A nanobody against a bacterial transcobalamin-like domain

The target is a bacterial protein containing a transcobalamin-like C-terminal domain.

Target sequence: MDLVTVQITGGPSTSVAWTQGMNVQQAMELAYVAINNSQQFTYALQYYGSYGYLVMMINETYDSFFSSSAPYWYWELLVNGQPSSLGIDSEILNPGDEVTFQFSQYSANLHSKSSLQVKFDNQLKRD

Starting nanobody: QVQLVESGGGLVQPGGSLRLSCAASGFNISYLVMSWVRQAPGEGFEWVSSIYPNGNTDDGDSAKGRFTTSRDDAKNTLYLQMSNLQPEDTGVYYCATFGGSFSKSGSDSWGQGTQVTVSS

Folding the sequences together gives this model.
């Protein structure tokens, strides 16, 4: 049986069945059902139409971009240990993929020249 | 459709000022980290500034003291007020929001860019 892993850094980790065309959001839904305990895994999404779904909260921890001062914290999506530039409803998974949500500090060094070049090039490939 | 459209670029003399606009559609910019990024001719990209949902800004070294980032939530529009422009500020200016690892799980979006040329 082909599997993908959904894990929360500092929290639960579970494997769910993979199906062709599966995205991260679908894997999160299956993980919620498999864990079957909202005190161990729960999340909130905000829908923004054509922008898709944004992760607002995992396990009662909210992003802090509405706080009055830095440092800011948010739920970072990683696939196989690498930051994703796609939303949960756009990131398509392969068998054996590991999806990680990590509560990360936002940092200006994420805007390095090399990081920006990669993001720009990826947008051009997607378009 | 998610769309970002920059405007307000042009030719200006050293020491001059420009205000760039970025009109957004398909999403509400007040819930996202929005950024200005620029690319000088023949150079890589440089982060200029970001504005957070709470309205606070974070400025790159090139912007501190000279550029002010703001937004008008009612018009869903991001602004960059540039002052004391120098030839080194010449380039294409983009507004962007970055999905995934930066703010929210939405996809990255970039505008088409607006040209700023600082020359005597």
């Amino acid at each position: 049986m082909d599997l993908v892993t959904v894990q929360i850094t500092g929290g639960p980790s579970t494997s769910v069945a993979w199906t062709q065309g599966m995205n991260v959001q679908q894997a999160m839904e299956l993980a919620y059902v498999a864990i079957n305990n909202s005190q161990q895994f729960t999340y909130a999404l905000q829908y923004y139409g054509s922008y898709g779904y944004l992760v607002m909260m995992i396990n009662e921890t909210y992003d802090s971009f509405f706080s009055s001062s830095a440092p800011y914290w948010y739920w970072e999506l990683l696939v196989n240990g690498q930051p994703s530039s796609l939303g949960i409803d756009s990131e398509i998974l392969n068998p054996g993929d590991e999806v990680t949500f990590q509560f990360s500090q936002y940092s200006a060094n994420l805007h390095s020249k090399s990081s920006l070049q990669v993001k720009f090039d990826n947008q051009l490939k997607r378009d | 459709q998610v769309q970002l459209v920059e405007s307000g670029g042009g030719l200006v003399q050293p020491g001059g000022s420009l205000r760039l606009s970025c009109a957004a559609s398909g999403f509400n910019i007040s819930y996202l980290v929005m950024s200005w990024v620029r690319q000088a001719p023949g150079e890589g990209f440089e982060w200029v500034s970001s504005i957070y949902p709470n309205g606070n800004t974070d400025d790159g070294d090139s912007a501190k003291g000279r550029f002010t980032t703001s937004r008008d939530d009612a018009k869903n529009t991001l602004y960059l007020q540039m002052s004391n422009l120098q030839p080194e500020d010449t380039g294409v200016y983009y507004c962007a929001t970055f999905g995934g690892s930066f703010s929210k799980s939405g996809s990255d979006s970039w505008g088409q860019g607006t040209q700023v040329t600082v020359s005597s």

The site combines strand and loop aromatics, including the target's Y48, Y51, F65, F66 and Y72, with a helical stretch bearing L116, K119 and F120. Numbering runs sequentially along each chain, without an antibody scheme. All structures and effects on binding here are computed, and none is measured. Each round mutates the template, the best nanobody so far.

What do G100->P and S107->R, both in CDR3, do in round 1?

Result: By the model, binding is about as likely as before, and the template stays. The old residues only graze the target, whereas proline packs on its Y74 and arginine on its R126. These added contacts bring no net benefit, perhaps partly because the arginines share a positive charge.

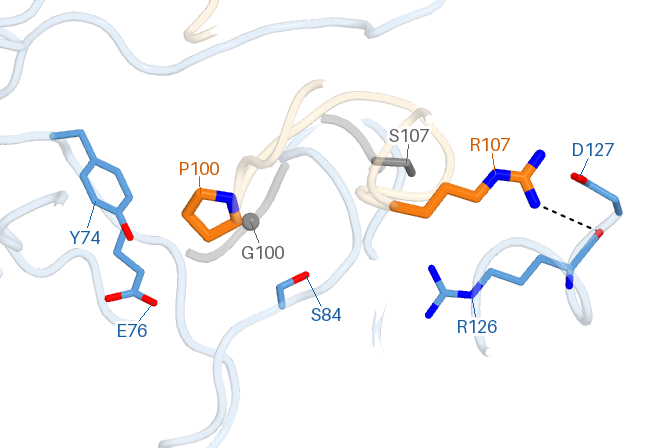
G100->P and S107->R are shown with target Y74 and R126, with old side chains gray, new ones orange and target residues blue. Throughout, dashed lines are the polar contacts of just the one model drawn; the text goes by what most predictions agree on, which may be fewer bonds.

How does round 2 fare with S35->H in CDR1 and Y52->E in CDR2?

Result: The variant is far less likely to bind, by the model, and is dropped. S35 lies just within reach of the target's H111, while Y52 packs among its F65, Y72 and Y106. The variant has no reliable pose. A carboxylate probably suits that aromatic cluster poorly, though the bulkier histidine may also interfere.

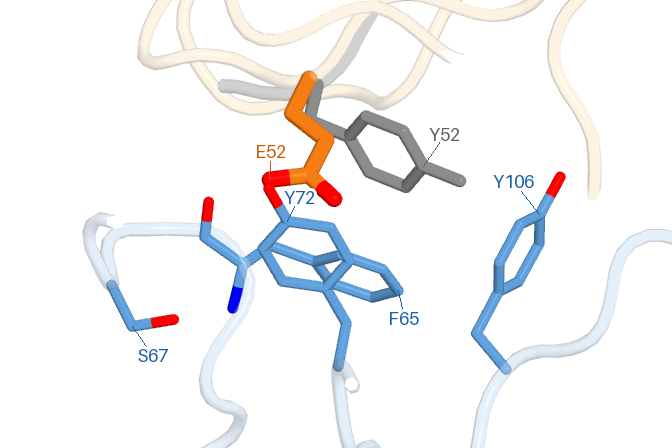
Y52->E is shown with target F65, Y72 and Y106.

What follows from S101->A and S107->G in CDR3 in round 3?

Result: The model finds little difference in the chance of binding, so neither is kept. Position 101 loses its backbone hydrogen bond to the target's Y74, while G107 forms one with the target's S85. The binder's S109 also bonds to target Y51, so gains may offset the loss.

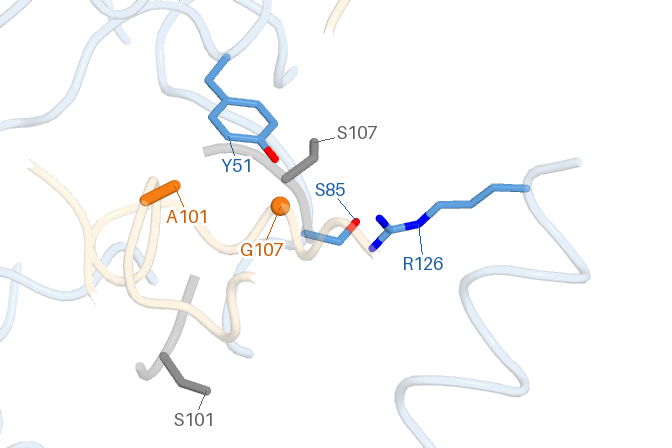
S101->A and S107->G are shown with target Y51, S85 and R126.

Round 4 tries Y31->E and L32->F in CDR1. What happens?

Result: Predicted binding holds level, and the template is unchanged. Glutamate keeps tyrosine's contact with the target's Y48 but loses its F66. Phenylalanine reaches target Y48 as well as the Y51 that leucine touches, so one ring may compensate for the other.

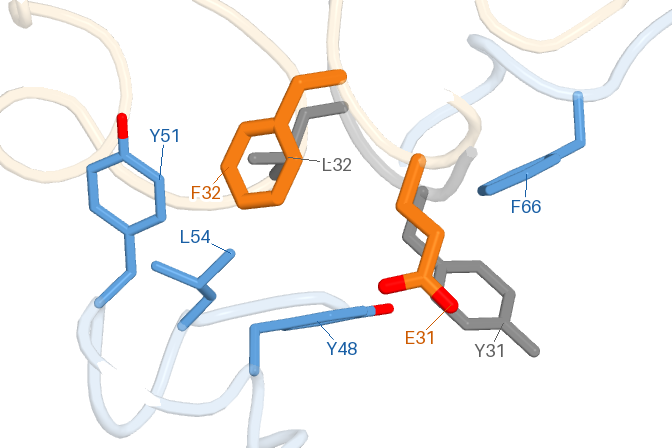
Y31->E and L32->F are shown with target Y48, Y51 and F66.

What about P53->S in CDR2 and G100->S in CDR3, in round 5?

Result: Binding is neither more nor less likely, by the model, and both are set aside. Serine gives up proline's packing on the target's F65 and F66, and S100 only brushes its L86. The binder's W47 gains a contact with target S107. Proline's packing appears dispensable in this pairing.

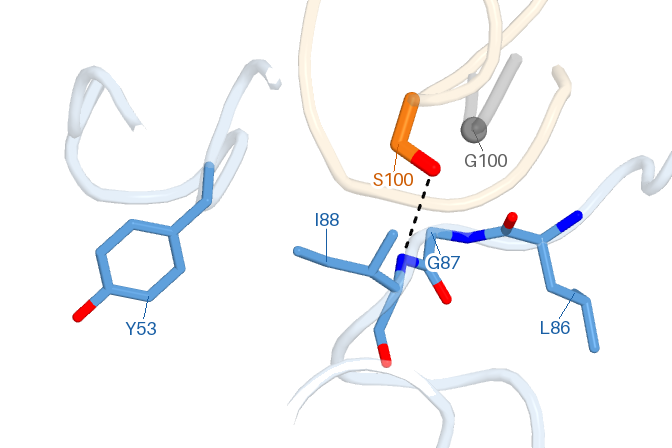
G100->S is shown with target Y53, L86 and G87.

Where do Y31->H in CDR1 and S101->R in CDR3 lead in round 6?

Result: The modelled chance of binding hardly moves, so the template stands. Histidine retains the target's F66 but loses its Y48. Arginine trades a backbone hydrogen bond for packing on target L54, F65 and Y74 and a salt bridge to D63. Even these well-matched contacts leave the pair no further ahead.

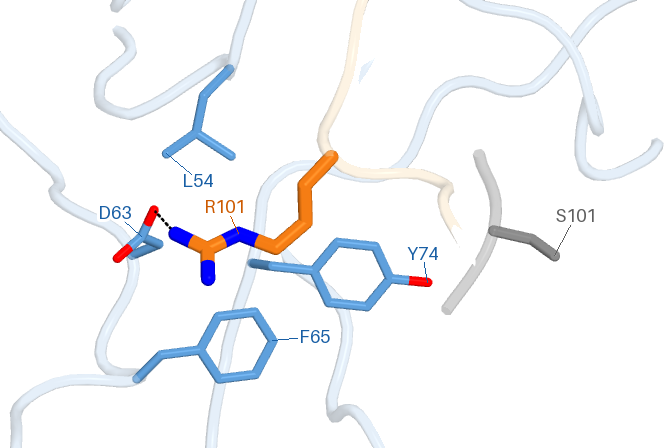
S101->R is shown with target L54, D63, F65 and Y74.

How do Y31->A and L32->K in CDR1 perform in round 7?

Result: The model makes this design far less likely to bind, and it is discarded without a dependable pose. The original residues cover the target's Y48, F66 and Y51. Alanine removes most of one side chain and lysine brings charge to a hydrophobic contact, so either could be responsible.

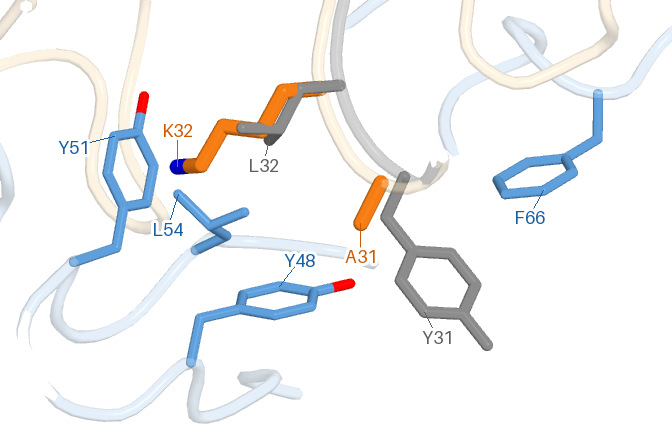
Y31->A and L32->K are shown with target Y48, Y51 and F66.

In round 8, what comes of Y52->Q in CDR2 and S103->V in CDR3?

Result: Binding becomes much less likely, by the model, and neither mutation is retained. No clear placement emerges. S103 only skims the target's F65 and Y74, so losing Y52 from the aromatic cluster is the likelier cause. Glutamine is neutral, which suggests that charge is not the whole problem at this position.

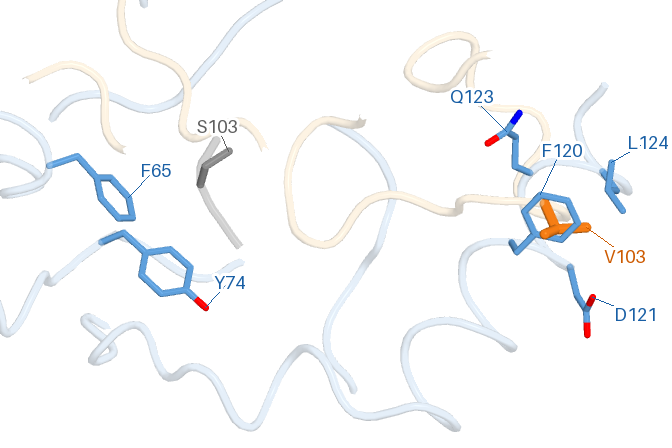
S103->V is shown with target F65 and Y74.

What is the effect of N54->Y in CDR2 and D108->S in CDR3 in round 9?

Result: The predicted likelihood of binding falls sharply, and the template stays. N54 hydrogen-bonds to the target's Y72 and to its backbone at F65 and S67, while D108 forms a salt bridge with its K119. Tyrosine may not fit the asparagine's niche, and serine lacks the charge, but the unresolved pose cannot separate these explanations.

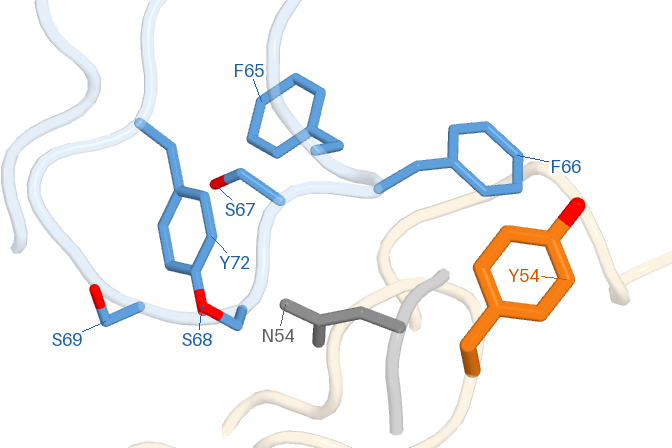
N54->Y is shown with target F65, F66, S67 and Y72.

Round 10 pairs L32->F in CDR1 with G99->P in CDR3. How does it do?

Result: This design is more likely to bind, by the model, and becomes the template. Phenylalanine adds the target's Y48 to the Y51 contact, and proline packs on its L54, where glycine hardly engages the surface. The pose shifts: the binder's V37, F45 and W47 gain target S112, K113 and N109, respectively, while its F98 leaves L116 and K119. Proline may help by stiffening the loop, but neither mutation is tested alone.

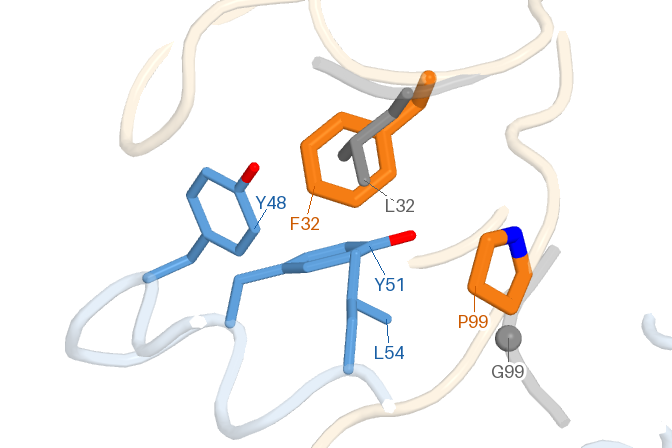
L32->F and G99->P are shown with target Y48, Y51 and L54.

What do Y52->W in CDR2 and S109->T in CDR3 bring in round 11?

Result: By the model, the pair is far less likely to bind, and it is rejected. S109 has only a glancing contact with the target's S115, while Y52 still sits among its F65, Y72 and Y106. With no trustworthy pose the cause is uncertain, but an aromatic ring alone may not suffice if the cluster requires tyrosine's shape.

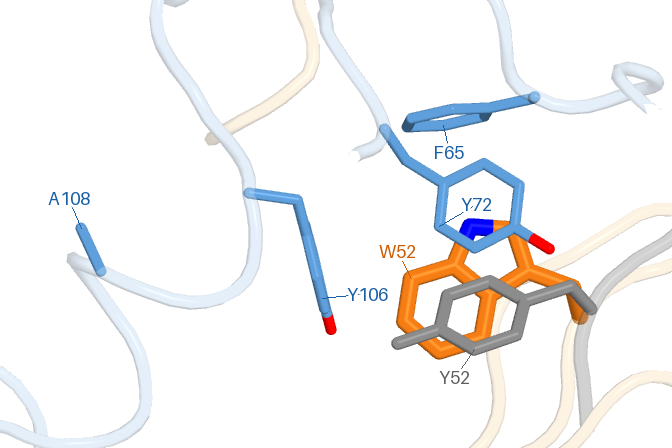
Y52->W is shown with target F65, Y72 and Y106.

How does round 12 turn out with Y31->D in CDR1 and G100->P in CDR3?

Result: The model rates binding as more likely, and both mutations join the template. Aspartate packs on the target's Y48, as tyrosine does in this pose. Proline turns a faint contact with target S85 into packing on S85 and S115, and the binder's T97 gains a backbone hydrogen bond to S115. G100->P brings no gain with its partner in round 1, so any benefit may depend on the neighboring P99.

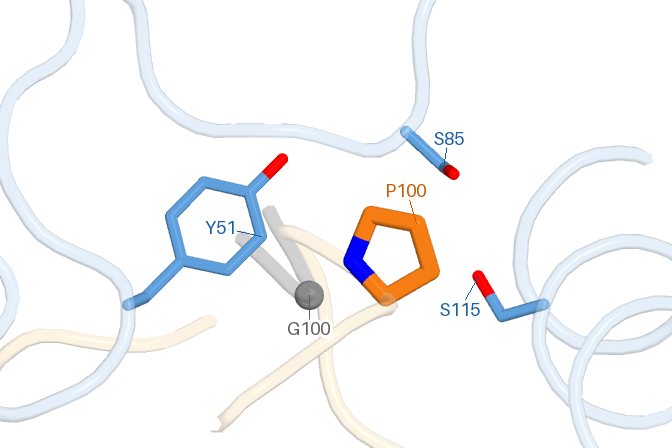
G100->P is shown with target Y51, S85 and S115.

What happens with V33->Y in CDR1 and S101->Y in CDR3 in round 13?

Result: The computed chance of binding drops steeply, so the template is kept. V33 packs on the target's F65 and Y106, and S101 on its Y51. The variant finds no convincing pose, plausibly because large rings crowd places that small residues already fill.

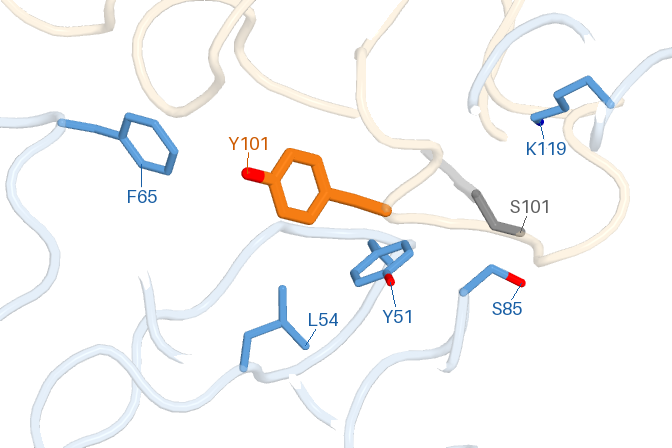
S101->Y is shown with target Y51, L54 and F65.

Round 14 introduces N28->P in CDR1 and D58->E in CDR2. What is the outcome?

Result: Binding is more likely, by the model, and this variant is the new template. Asparagine has no stable contact, whereas proline rests against the target's Y48. The binder's D31 now hydrogen-bonds to that tyrosine and packs on target F66, and its P99 gains a backbone bond to target Y51. Position 58 only grazes target A108 either way, which points toward the proline without proving it.

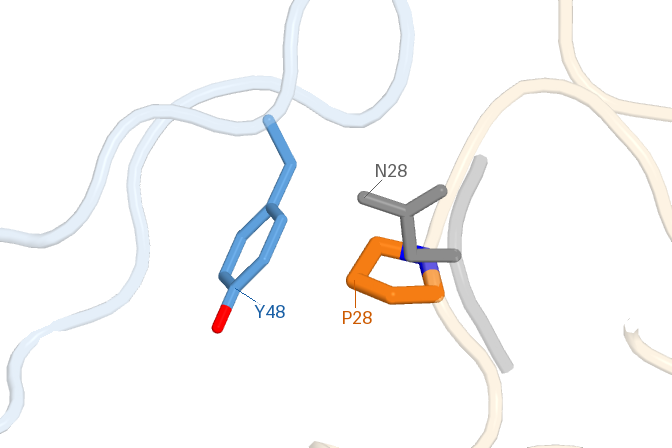
N28->P is shown with target Y48.

What do F32->W in CDR1 and E58->Q in CDR2 do in round 15?

Result: The nanobody is much less likely to bind, by the model, and both are dropped. F32 now nestles among the target's Y48, Y51 and L54, while E58 remains peripheral. The variant cannot be placed reliably, perhaps because tryptophan is too large for that space.

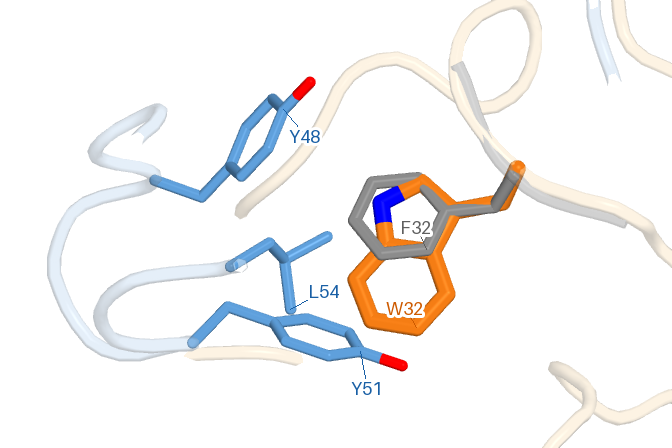
F32->W is shown with target Y48, Y51 and L54.

How do Y52->E in CDR2 and S105->Y in CDR3 fare in round 16?

Result: The model again finds binding far less likely, leaving the template as it is. No credible pose results. S105 merely brushes the target's R126, whereas Y52 engages its F65, Y72 and Y106. Replacements of Y52 keep faring badly with different partners, which implicates the lost tyrosine.

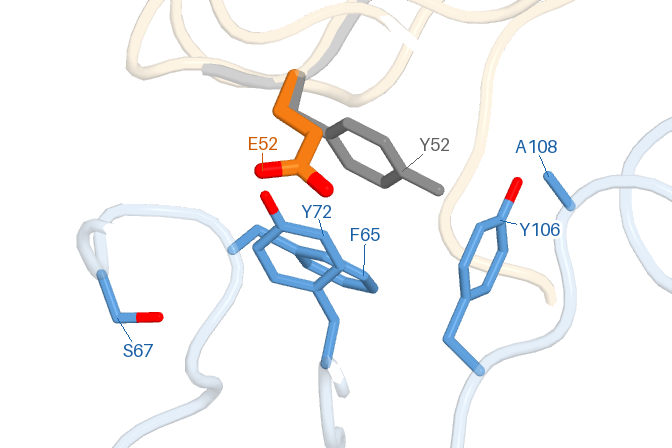
Y52->E is shown with target F65, Y72 and Y106.

What follows from D31->E and F32->Y in CDR1 in round 17?

Result: By the model, these changes make binding far less likely, and neither is kept. Glutamate retains the target's F66 but loses the hydrogen bond and packing with its Y48. Tyrosine keeps Y48 and bonds to the target's backbone at Y47, but leaves Y51 and L54. The pose shifts, pulling the binder's V2 and F27 off target Y51 and its P28 off Y48. An added methylene or hydroxyl may be enough to upset this close fit.

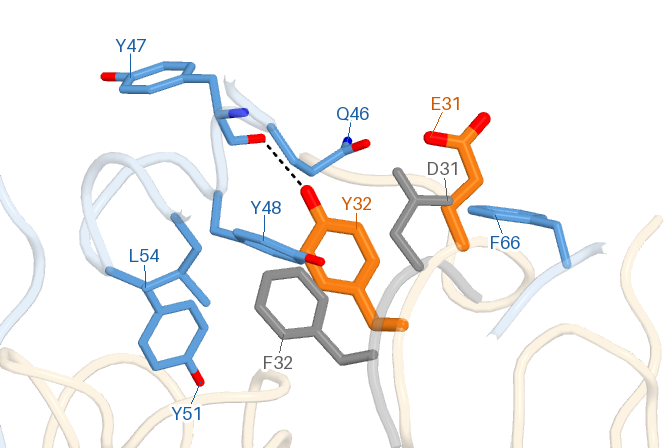
D31->E and F32->Y are shown with target Y47, Y48, Y51, L54 and F66.

The best design is the round 14 template, carrying N28->P, Y31->D, L32->F, D58->E, G99->P and G100->P. By the model, it is far more likely to bind than the starting nanobody, and its predicted interface is confident.

Final nanobody: QVQLVESGGGLVQPGGSLRLSCAASGFPISDFVMSWVRQAPGEGFEWVSSIYPNGNTEDGDSAKGRFTTSRDDAKNTLYLQMSNLQPEDTGVYYCATFPPSFSKSGSDSWGQGTQVTVSS

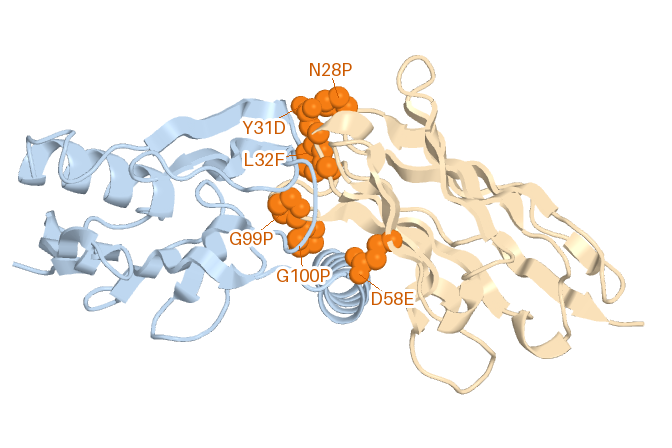
The whole final complex shows the target in pale blue and the binder in pale orange, with changed side chains as orange spheres.

What does this target want from a binder? The predictions favor close packing on its aromatic patches. Around target Y48, Y51 and L54, they favor a compact proline at binder position 28, a short hydrogen-bonding aspartate at 31 and phenylalanine at 32. Against target F65, Y72 and Y106, they favor tyrosine at 52, supported by a small hydrophobic V33 and a hydrogen-bonding N54. In CDR3, prolines at 99 and 100 meet target L54 and S115, while the hydrophobic framework residues V37, F45 and Y94 cover the helix around L116 and F120.

The predictions argue against replacing Y52, putting lysine, tryptophan or tyrosine at 32, and adding bulky rings at 33, 54 or 101. Since every mutation is tested with a partner, these preferences remain inferences, strongest for Y52.